# Redesigning a minibinder for Arabidopsis vesicle-fusing ATPase

The target is vesicle-fusing ATPase from Arabidopsis, possibly a single domain of it.

Target sequence: MAGARSKADVTSPLRYDERLRILEAATEKMRKEGALDSNLNLGVIASRTVNYDRPELELLVRLAQGNALSTQLLRKRGDPTTEGLKLTIGDFTSAMVDVKPASENESSSSSP

Starting binder: MSLIDKLLDEIDRLFEALKKLAKKNGVDPEEVTKVRKRYNKVPRRNRDNREPIADAIDILEELFEIFRKIKSKSKS

Folding the sequences together gives this model.
Amino acid sequence: MAGARSKADVTSPLRYDERLRILEAATEKMRKEGALDSNLNLGVIASRTVNYDRPELELLVRLAQGNALSTQLLRKRGDPTTEGLKLTIGDFTSAMVDVKPASENESSSSSP
Amino acid sequence: MSLIDKLLDEIDRLFEALKKLAKKNGVDPEEVTKVRKRYNKVPRRNRDNREPIADAIDILEELFEIFRKIKSKSKS
């Protein structure tokens, strides 16, 4: 019975809409700062993050934001500036290389 | 060549860039140096699962907050 009555919380994959809500909540600060790229579609990110749990998605967003900082300070021409910081889909794509769902190492505890 | 090594190397470059940006905008670059000292004390060997990634991300977030502070001063 362990986890059966709340299995969606423990080992069940988050649904698309739940992953989208987590991504939206985690990026809200940058959205209010006007720092989300107009081409960033969090629905695409949600569709690419099947098997990510809530902590993994939150970590993913934090790393993606760090990647945006790296782009701002390291990859733009000229002196570093404070203007023009954008969170992009590329920042998320790069973050997915570093943040992998734990379930890929081993199946969920449902079977070997 | 590990993914965490690339991330930590990127953070090292960020320390230098952020110190320069801080100086240009009247923010004490020692704020960045304090974070760097803490980063240098975190041994990679101690984190064999997902913790090294999380620690690196914590550092990135601290640097992002310093960036926000600099941005706030530069808009004045």

All structures and binding effects described here are predicted by computer, not measured in a laboratory.

## 1. Positions 14, 18 and 60

Three binder leucines meet the target: L14 at L69, L73 and L74, L18 at L73, and L60 at G66. What comes of swapping L to F at positions 14 and 60, and L to A at position 18?

The variant is predicted to weaken binding greatly, and no reliable bound arrangement emerges. The rings may crowd the target helix, while alanine may leave a gap.

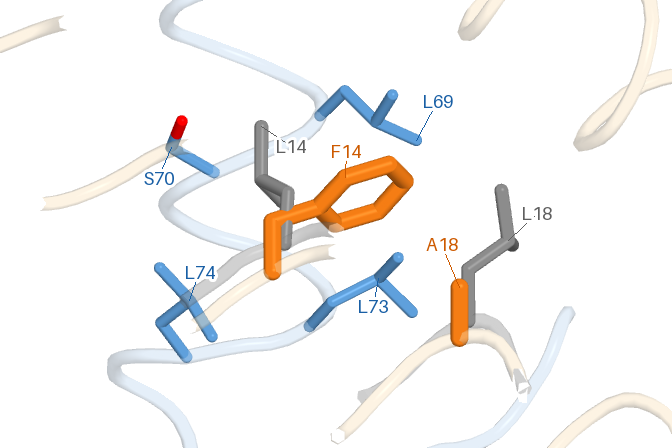
L to F at position 14 and L to A at 18, overlaid on the earlier pose (old gray, new orange), with target L69, S70, L73 and L74 (blue). Only one of the repeated predictions is pictured each time, with dashes for its possible hydrogen bonds; a bond that most other predictions lack is treated as absent in the text.

## 2. Positions 64 and 67

Binder F64 touches target M30, Q65, L69 and L85, while binder F67 touches L69, Q72, L73, T82 and L85. How do F to V at position 64 and F to Y at position 67 fare?

They are computed to be strongly unfavorable. Tyrosine keeps its neighbors, but valine loses M30 and L85. Lost packing or a buried hydroxyl could be responsible.

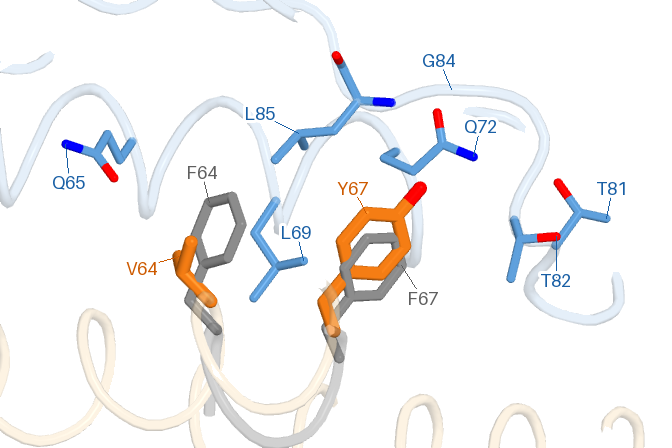
F to V at position 64 and F to Y at 67, near target Q65, L69, Q72 and L85.

## 3. Positions 57, 65 and 68

Binder I57 rests against target L59, R62 and L63. Binder E65 pairs with target K29, and binder R68 with target E33, close to the positive K29. What about I to L at position 57, E to D at position 65 and R to F at position 68?

This variant is predicted to boost binding and becomes the running best. Leucine drops the L63 contact, aspartate keeps the salt bridge, and phenylalanine lies against target E33 and L85. Trading charge repulsion for packing may help, though no swap is tested alone.

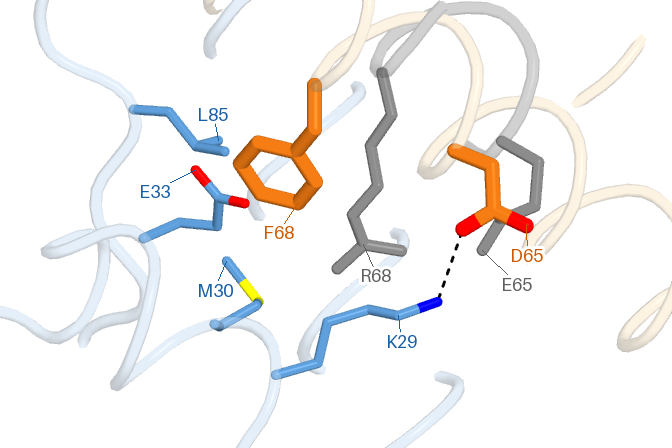
E to D at position 65 and R to F at 68, near target K29, M30, E33 and L85.

## 4. Positions 10 and 64

Binder E10 hydrogen-bonds to target S70, and binder F64 covers target M30, Q65 and L69. What follows from E to N at position 10 and F to I at position 64?

The pair is predicted to diminish binding. Asparagine only grazes S70 and isoleucine misses M30, so shorter reach may be the cost.

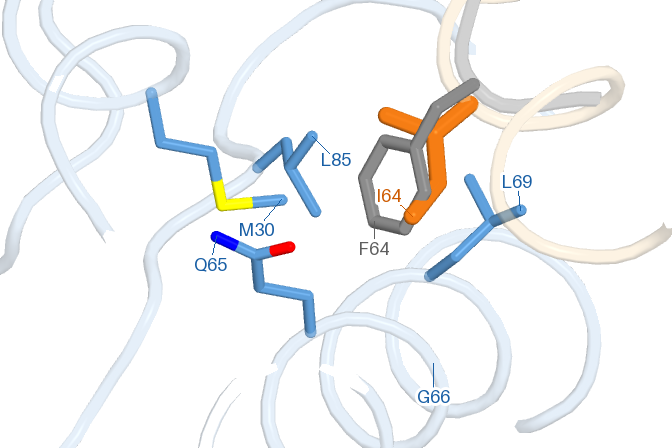
F to I at position 64, near target M30, Q65 and L69.

## 5. Positions 17, 21 and 68

Binder A17 meets target L73, binder L21 the target's P80–T82 loop, and binder F68 target E33 and L85. How does binding respond to A to G at position 17, L to I at position 21 and F to S at position 68?

These swaps are computed to be unfavorable. Serine hydrogen-bonds to E33 but leaves L85, isoleucine retains only P80, and glycine hardly reaches the target. Thinner nonpolar packing is the likely cause.

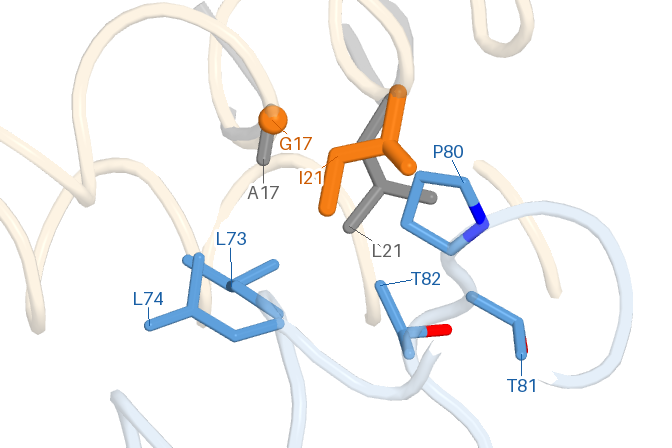
A to G at position 17 and L to I at 21, near target L73 and P80–T82.

## 6. Positions 6 and 57

Binder K6 forms a salt bridge with target D98, and binder L57 contacts target L59 and R62. What happens with K to R at position 6 and L to I at position 57?

The variant is predicted to weaken binding. Arginine keeps the bridge and isoleucine regains target L63, so these contacts do not explain it. Losses elsewhere, including binder E61's bridge to target K29, may matter.

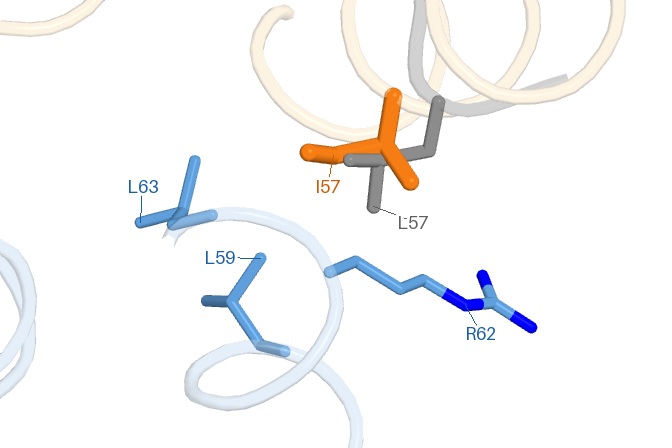
L to I at position 57, near target L59, R62 and L63.

## 7. Positions 14 and 21

Binder L14 sits among target L69, S70, L73 and L74, and binder L21 on target P80–T82. What do L to Q at position 14 and L to K at position 21 do?

They are predicted to diminish binding sharply, leaving no dependable model of the complex. Polar groups probably suit these largely nonpolar sites poorly, because burying them means stripping away water.

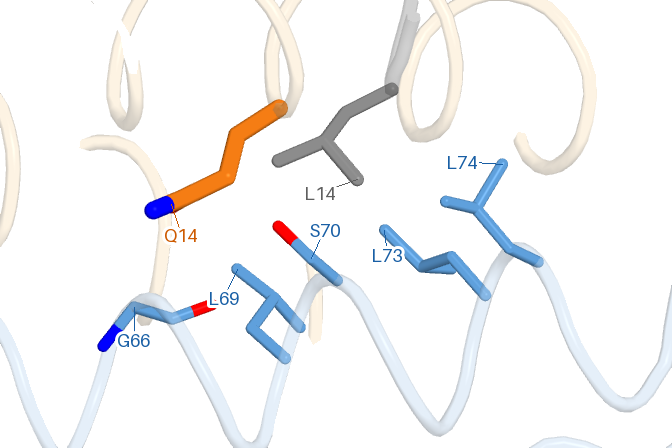
L to Q at position 14, near target L69, S70, L73 and L74.

## 8. Positions 13, 17 and 24

Binder A17 contacts target L73, while binder R13 skims target L74 and binder K24 skims target D79 and P80. What of R to F at position 13, A to V at position 17 and K to N at position 24?

The combination is computed to be unfavorable. Phenylalanine settles on L74, valine adds P80, and asparagine finds no lasting partner. Packing on target G66 and S70 disappears, suggesting that the added bulk shifts the binder.

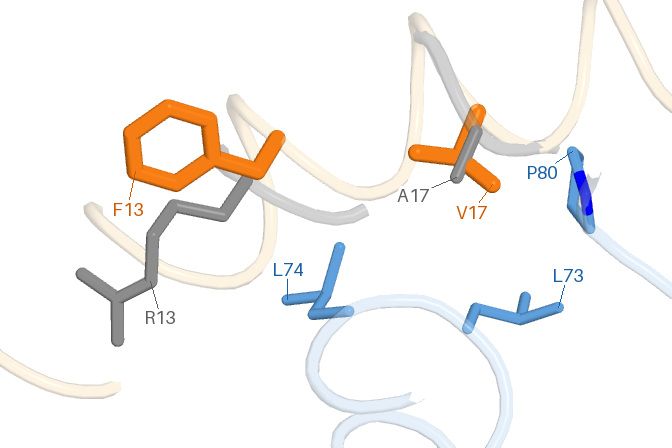
R to F at position 13 and A to V at 17, near target L73, L74 and P80.

## 9. Positions 14 and 58

Binder L14 touches target L69, S70, L73 and L74, while binder D58 has no consistent partner. Where do L to M at position 14 and D to N at position 58 lead?

They are predicted to strengthen binding, and both enter the running best. Methionine keeps all but L74, which binder R13 now covers, and asparagine brushes target R62. Methionine's flexible chain may fit more easily, but either swap could be responsible.

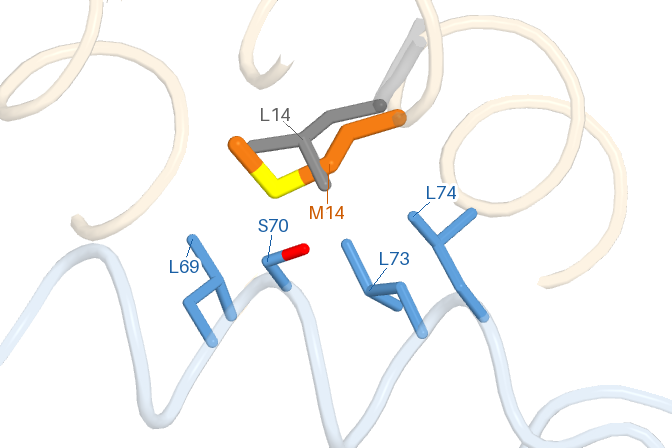
L to M at position 14, near target L69, S70, L73 and L74.

## 10. Positions 54 and 61

Binder A54 makes no stable contact, and binder E61 pairs with target R62. What results from A to E at position 54 and E to D at position 61?

Predicted binding is essentially unchanged, and the running best stands. Both acids bridge to R62, and binder N58 hydrogen-bonds to it. Competition from water may cancel the benefit.

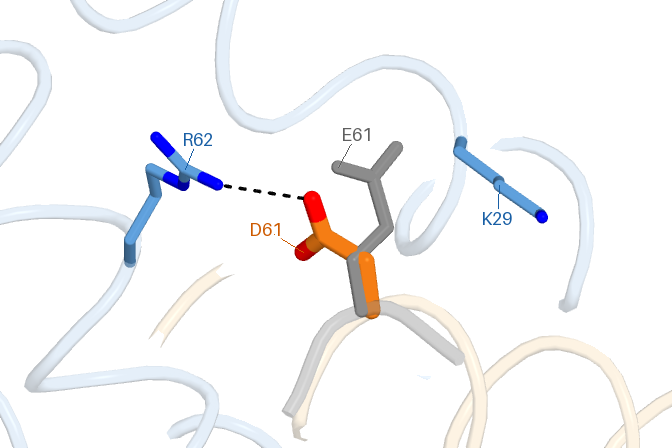
E to D at position 61, near target K29 and R62.

## 11. Positions 54, 61 and 75

Binder K75, in a loop, has no regular target contact. What if K to N at position 75 accompanies A to E at position 54 and E to D at position 61?

This variant is also computed to be neutral and is not kept. The bridges to target R62 recur, and asparagine only grazes target E83, apparently adding little.

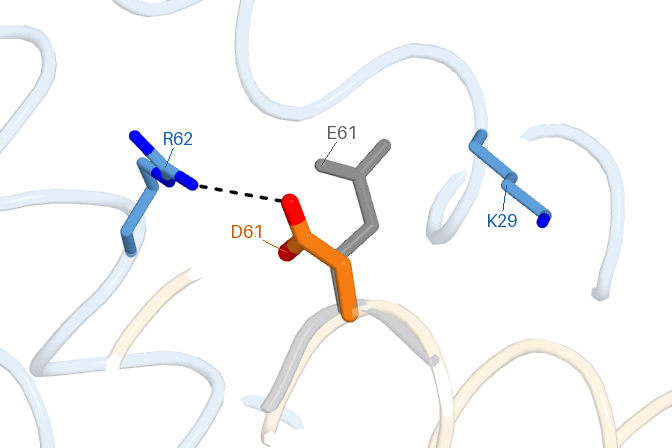
E to D at position 61, beside target K29 and R62.

## 12. Positions 14, 70 and 71

Binder M14 meets target L69, S70 and L73. Binder I70 and K71 touch target T82, and the lysine also bonds to target E33's side chain and backbone. How about M to I at position 14, I to T at position 70 and K to I at position 71?

Together they are predicted to weaken binding greatly. Position 14 adds target L74, but position 70 nearly leaves T82 and position 71 loses E33. Those losses, or isoleucine's rigid branching, may explain it.

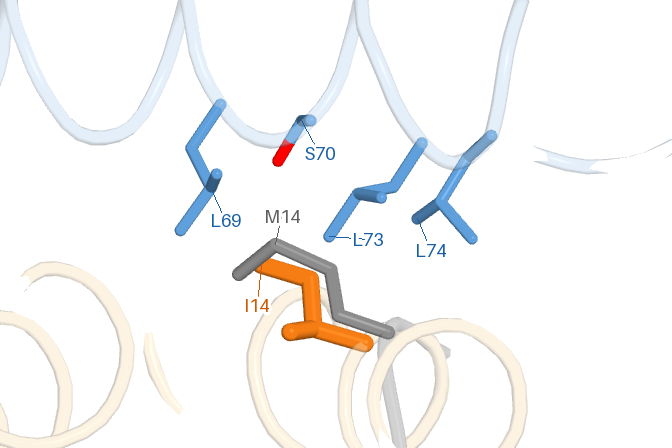
M to I at position 14, near target L69, S70, L73 and L74.

## 13. Positions 6, 18 and 21

Binder K6, L18 and L21 meet target D98, L73 and P80–T82, respectively. What follows K to I at position 6, L to K at position 18 and L to V at position 21?

The variant is computed to be highly unfavorable and cannot be placed reliably on the target. Removing a salt bridge, putting charge beside L73 and shortening the loop contact could all contribute.

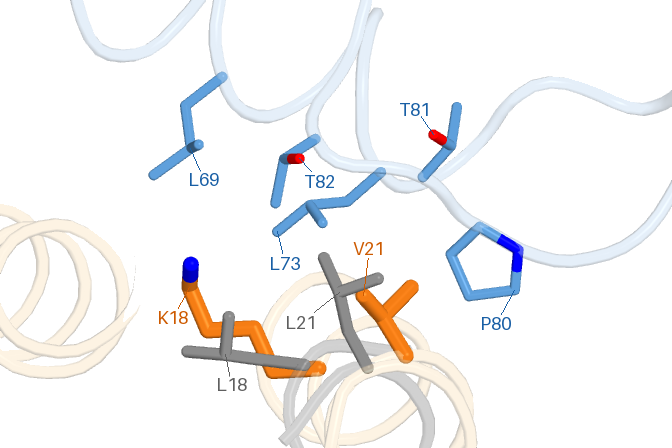
L to K at position 18 and L to V at 21, overlaid on the earlier pose near target L73 and P80–T82.

## 14. Positions 7, 57 and 60

The binder's L7 touches target L63, its L57 target L59 and R62, and its L60 target G66. What comes of L to F at position 7, L to Y at position 57 and L to P at position 60?

These swaps are predicted to diminish binding severely. Phenylalanine keeps L63, tyrosine trades L59 for target E58, and proline contacts R62 instead of G66. Lacking a backbone amide hydrogen, proline may distort the binder's third helix.

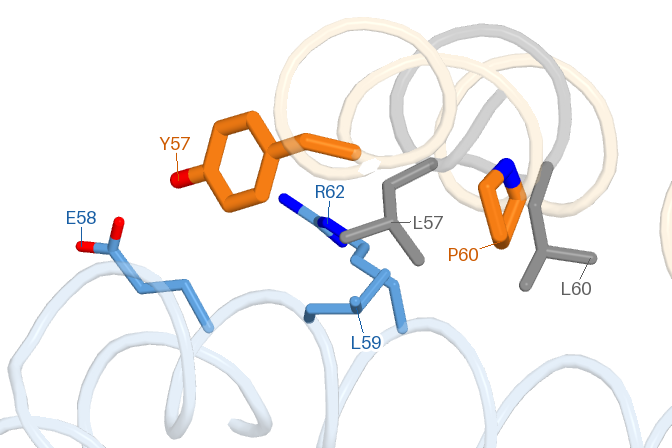
L to Y at position 57 and L to P at 60, with the old binder overlaid on the new pose, near target E58, L59 and R62.

## 15. Positions 10, 21 and 74

Binder E10 and S74 hydrogen-bond to target S70 and T82, respectively, and binder L21 covers target P80–T82. How do E to Y at position 10, L to Q at position 21 and S to G at position 74 fare?

They are computed to be strongly unfavorable. Tyrosine still touches S70, and glutamine bonds to P80's backbone but leaves T82. Both original hydrogen bonds vanish, probably outweighing that gain.

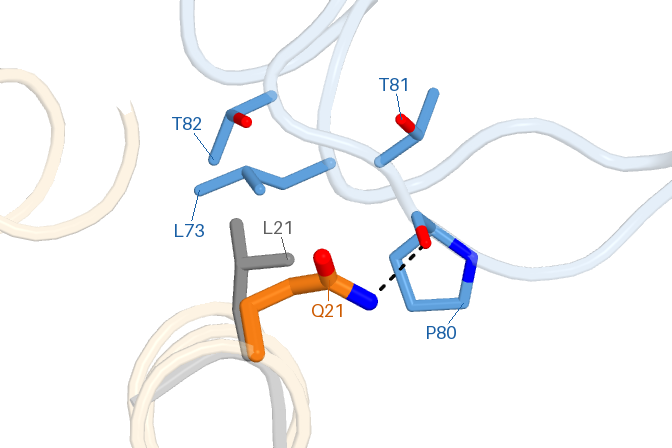
L to Q at position 21, near target L73 and P80–T82.

## 16. Positions 64 and 72

Binder F64 lies against target M30, Q65 and L69, while binder S72 has no lasting partner. What happens with F to I at position 64 and S to R at position 72?

Predicted binding holds about level, so the running best stays. Isoleucine again loses M30, while arginine bridges to target E33, possibly compensating.

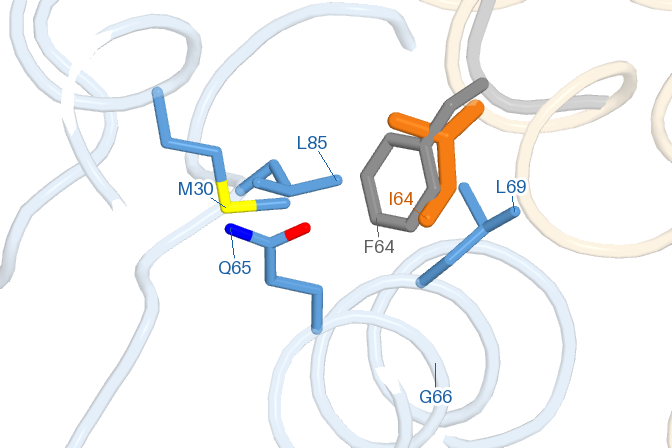
F to I at position 64, beside target M30, Q65 and L69.

## What the predictions favor

The best design overall combines variants 3 and 9: MSLIDKLLDEIDRMFEALKKLAKKNGVDPEEVTKVRKRYNKVPRRNRDNREPIADALNILEELFDIFFKIKSKSKS

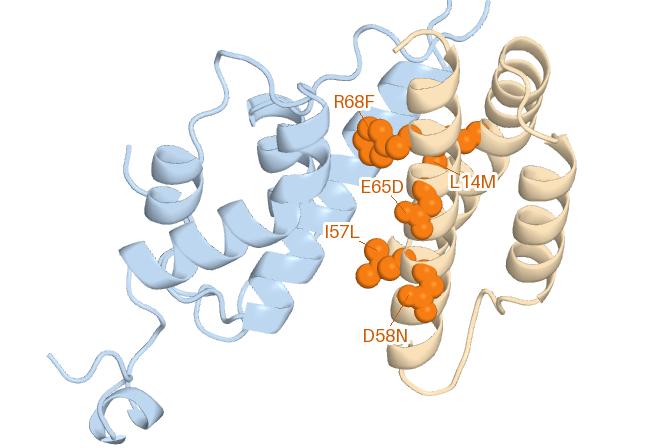
The final complex, with the target pale blue, the binder pale orange and side chains changed from the start as orange spheres.

The predictions favor a nonpolar face across the binder's first and third helices, though grouped swaps leave individual contributions uncertain. Binder M14, A17 and L18 cover target L73, and binder L21 covers the target's P80–T82 loop. Leucines at positions 57 and 60 meet the target helix from L59 to G66. Phenylalanines at positions 64, 67 and 68 collectively reach target M30, L69 and L85, although isoleucine at 64 is tolerated alongside arginine at 72.

Around this face, the favored design keeps complementary polar groups: binder K6, E61, D65 and K71 pair with target D98, R62, K29 and E33, respectively, while binder E10 and S74 hydrogen-bond to target S70 and T82. Extra bonds to target R62 bring no predicted gain. The predictions disfavor variants that put polar side chains at positions 14, 18 or 21, shrink several packing residues together, or place proline within the third helix.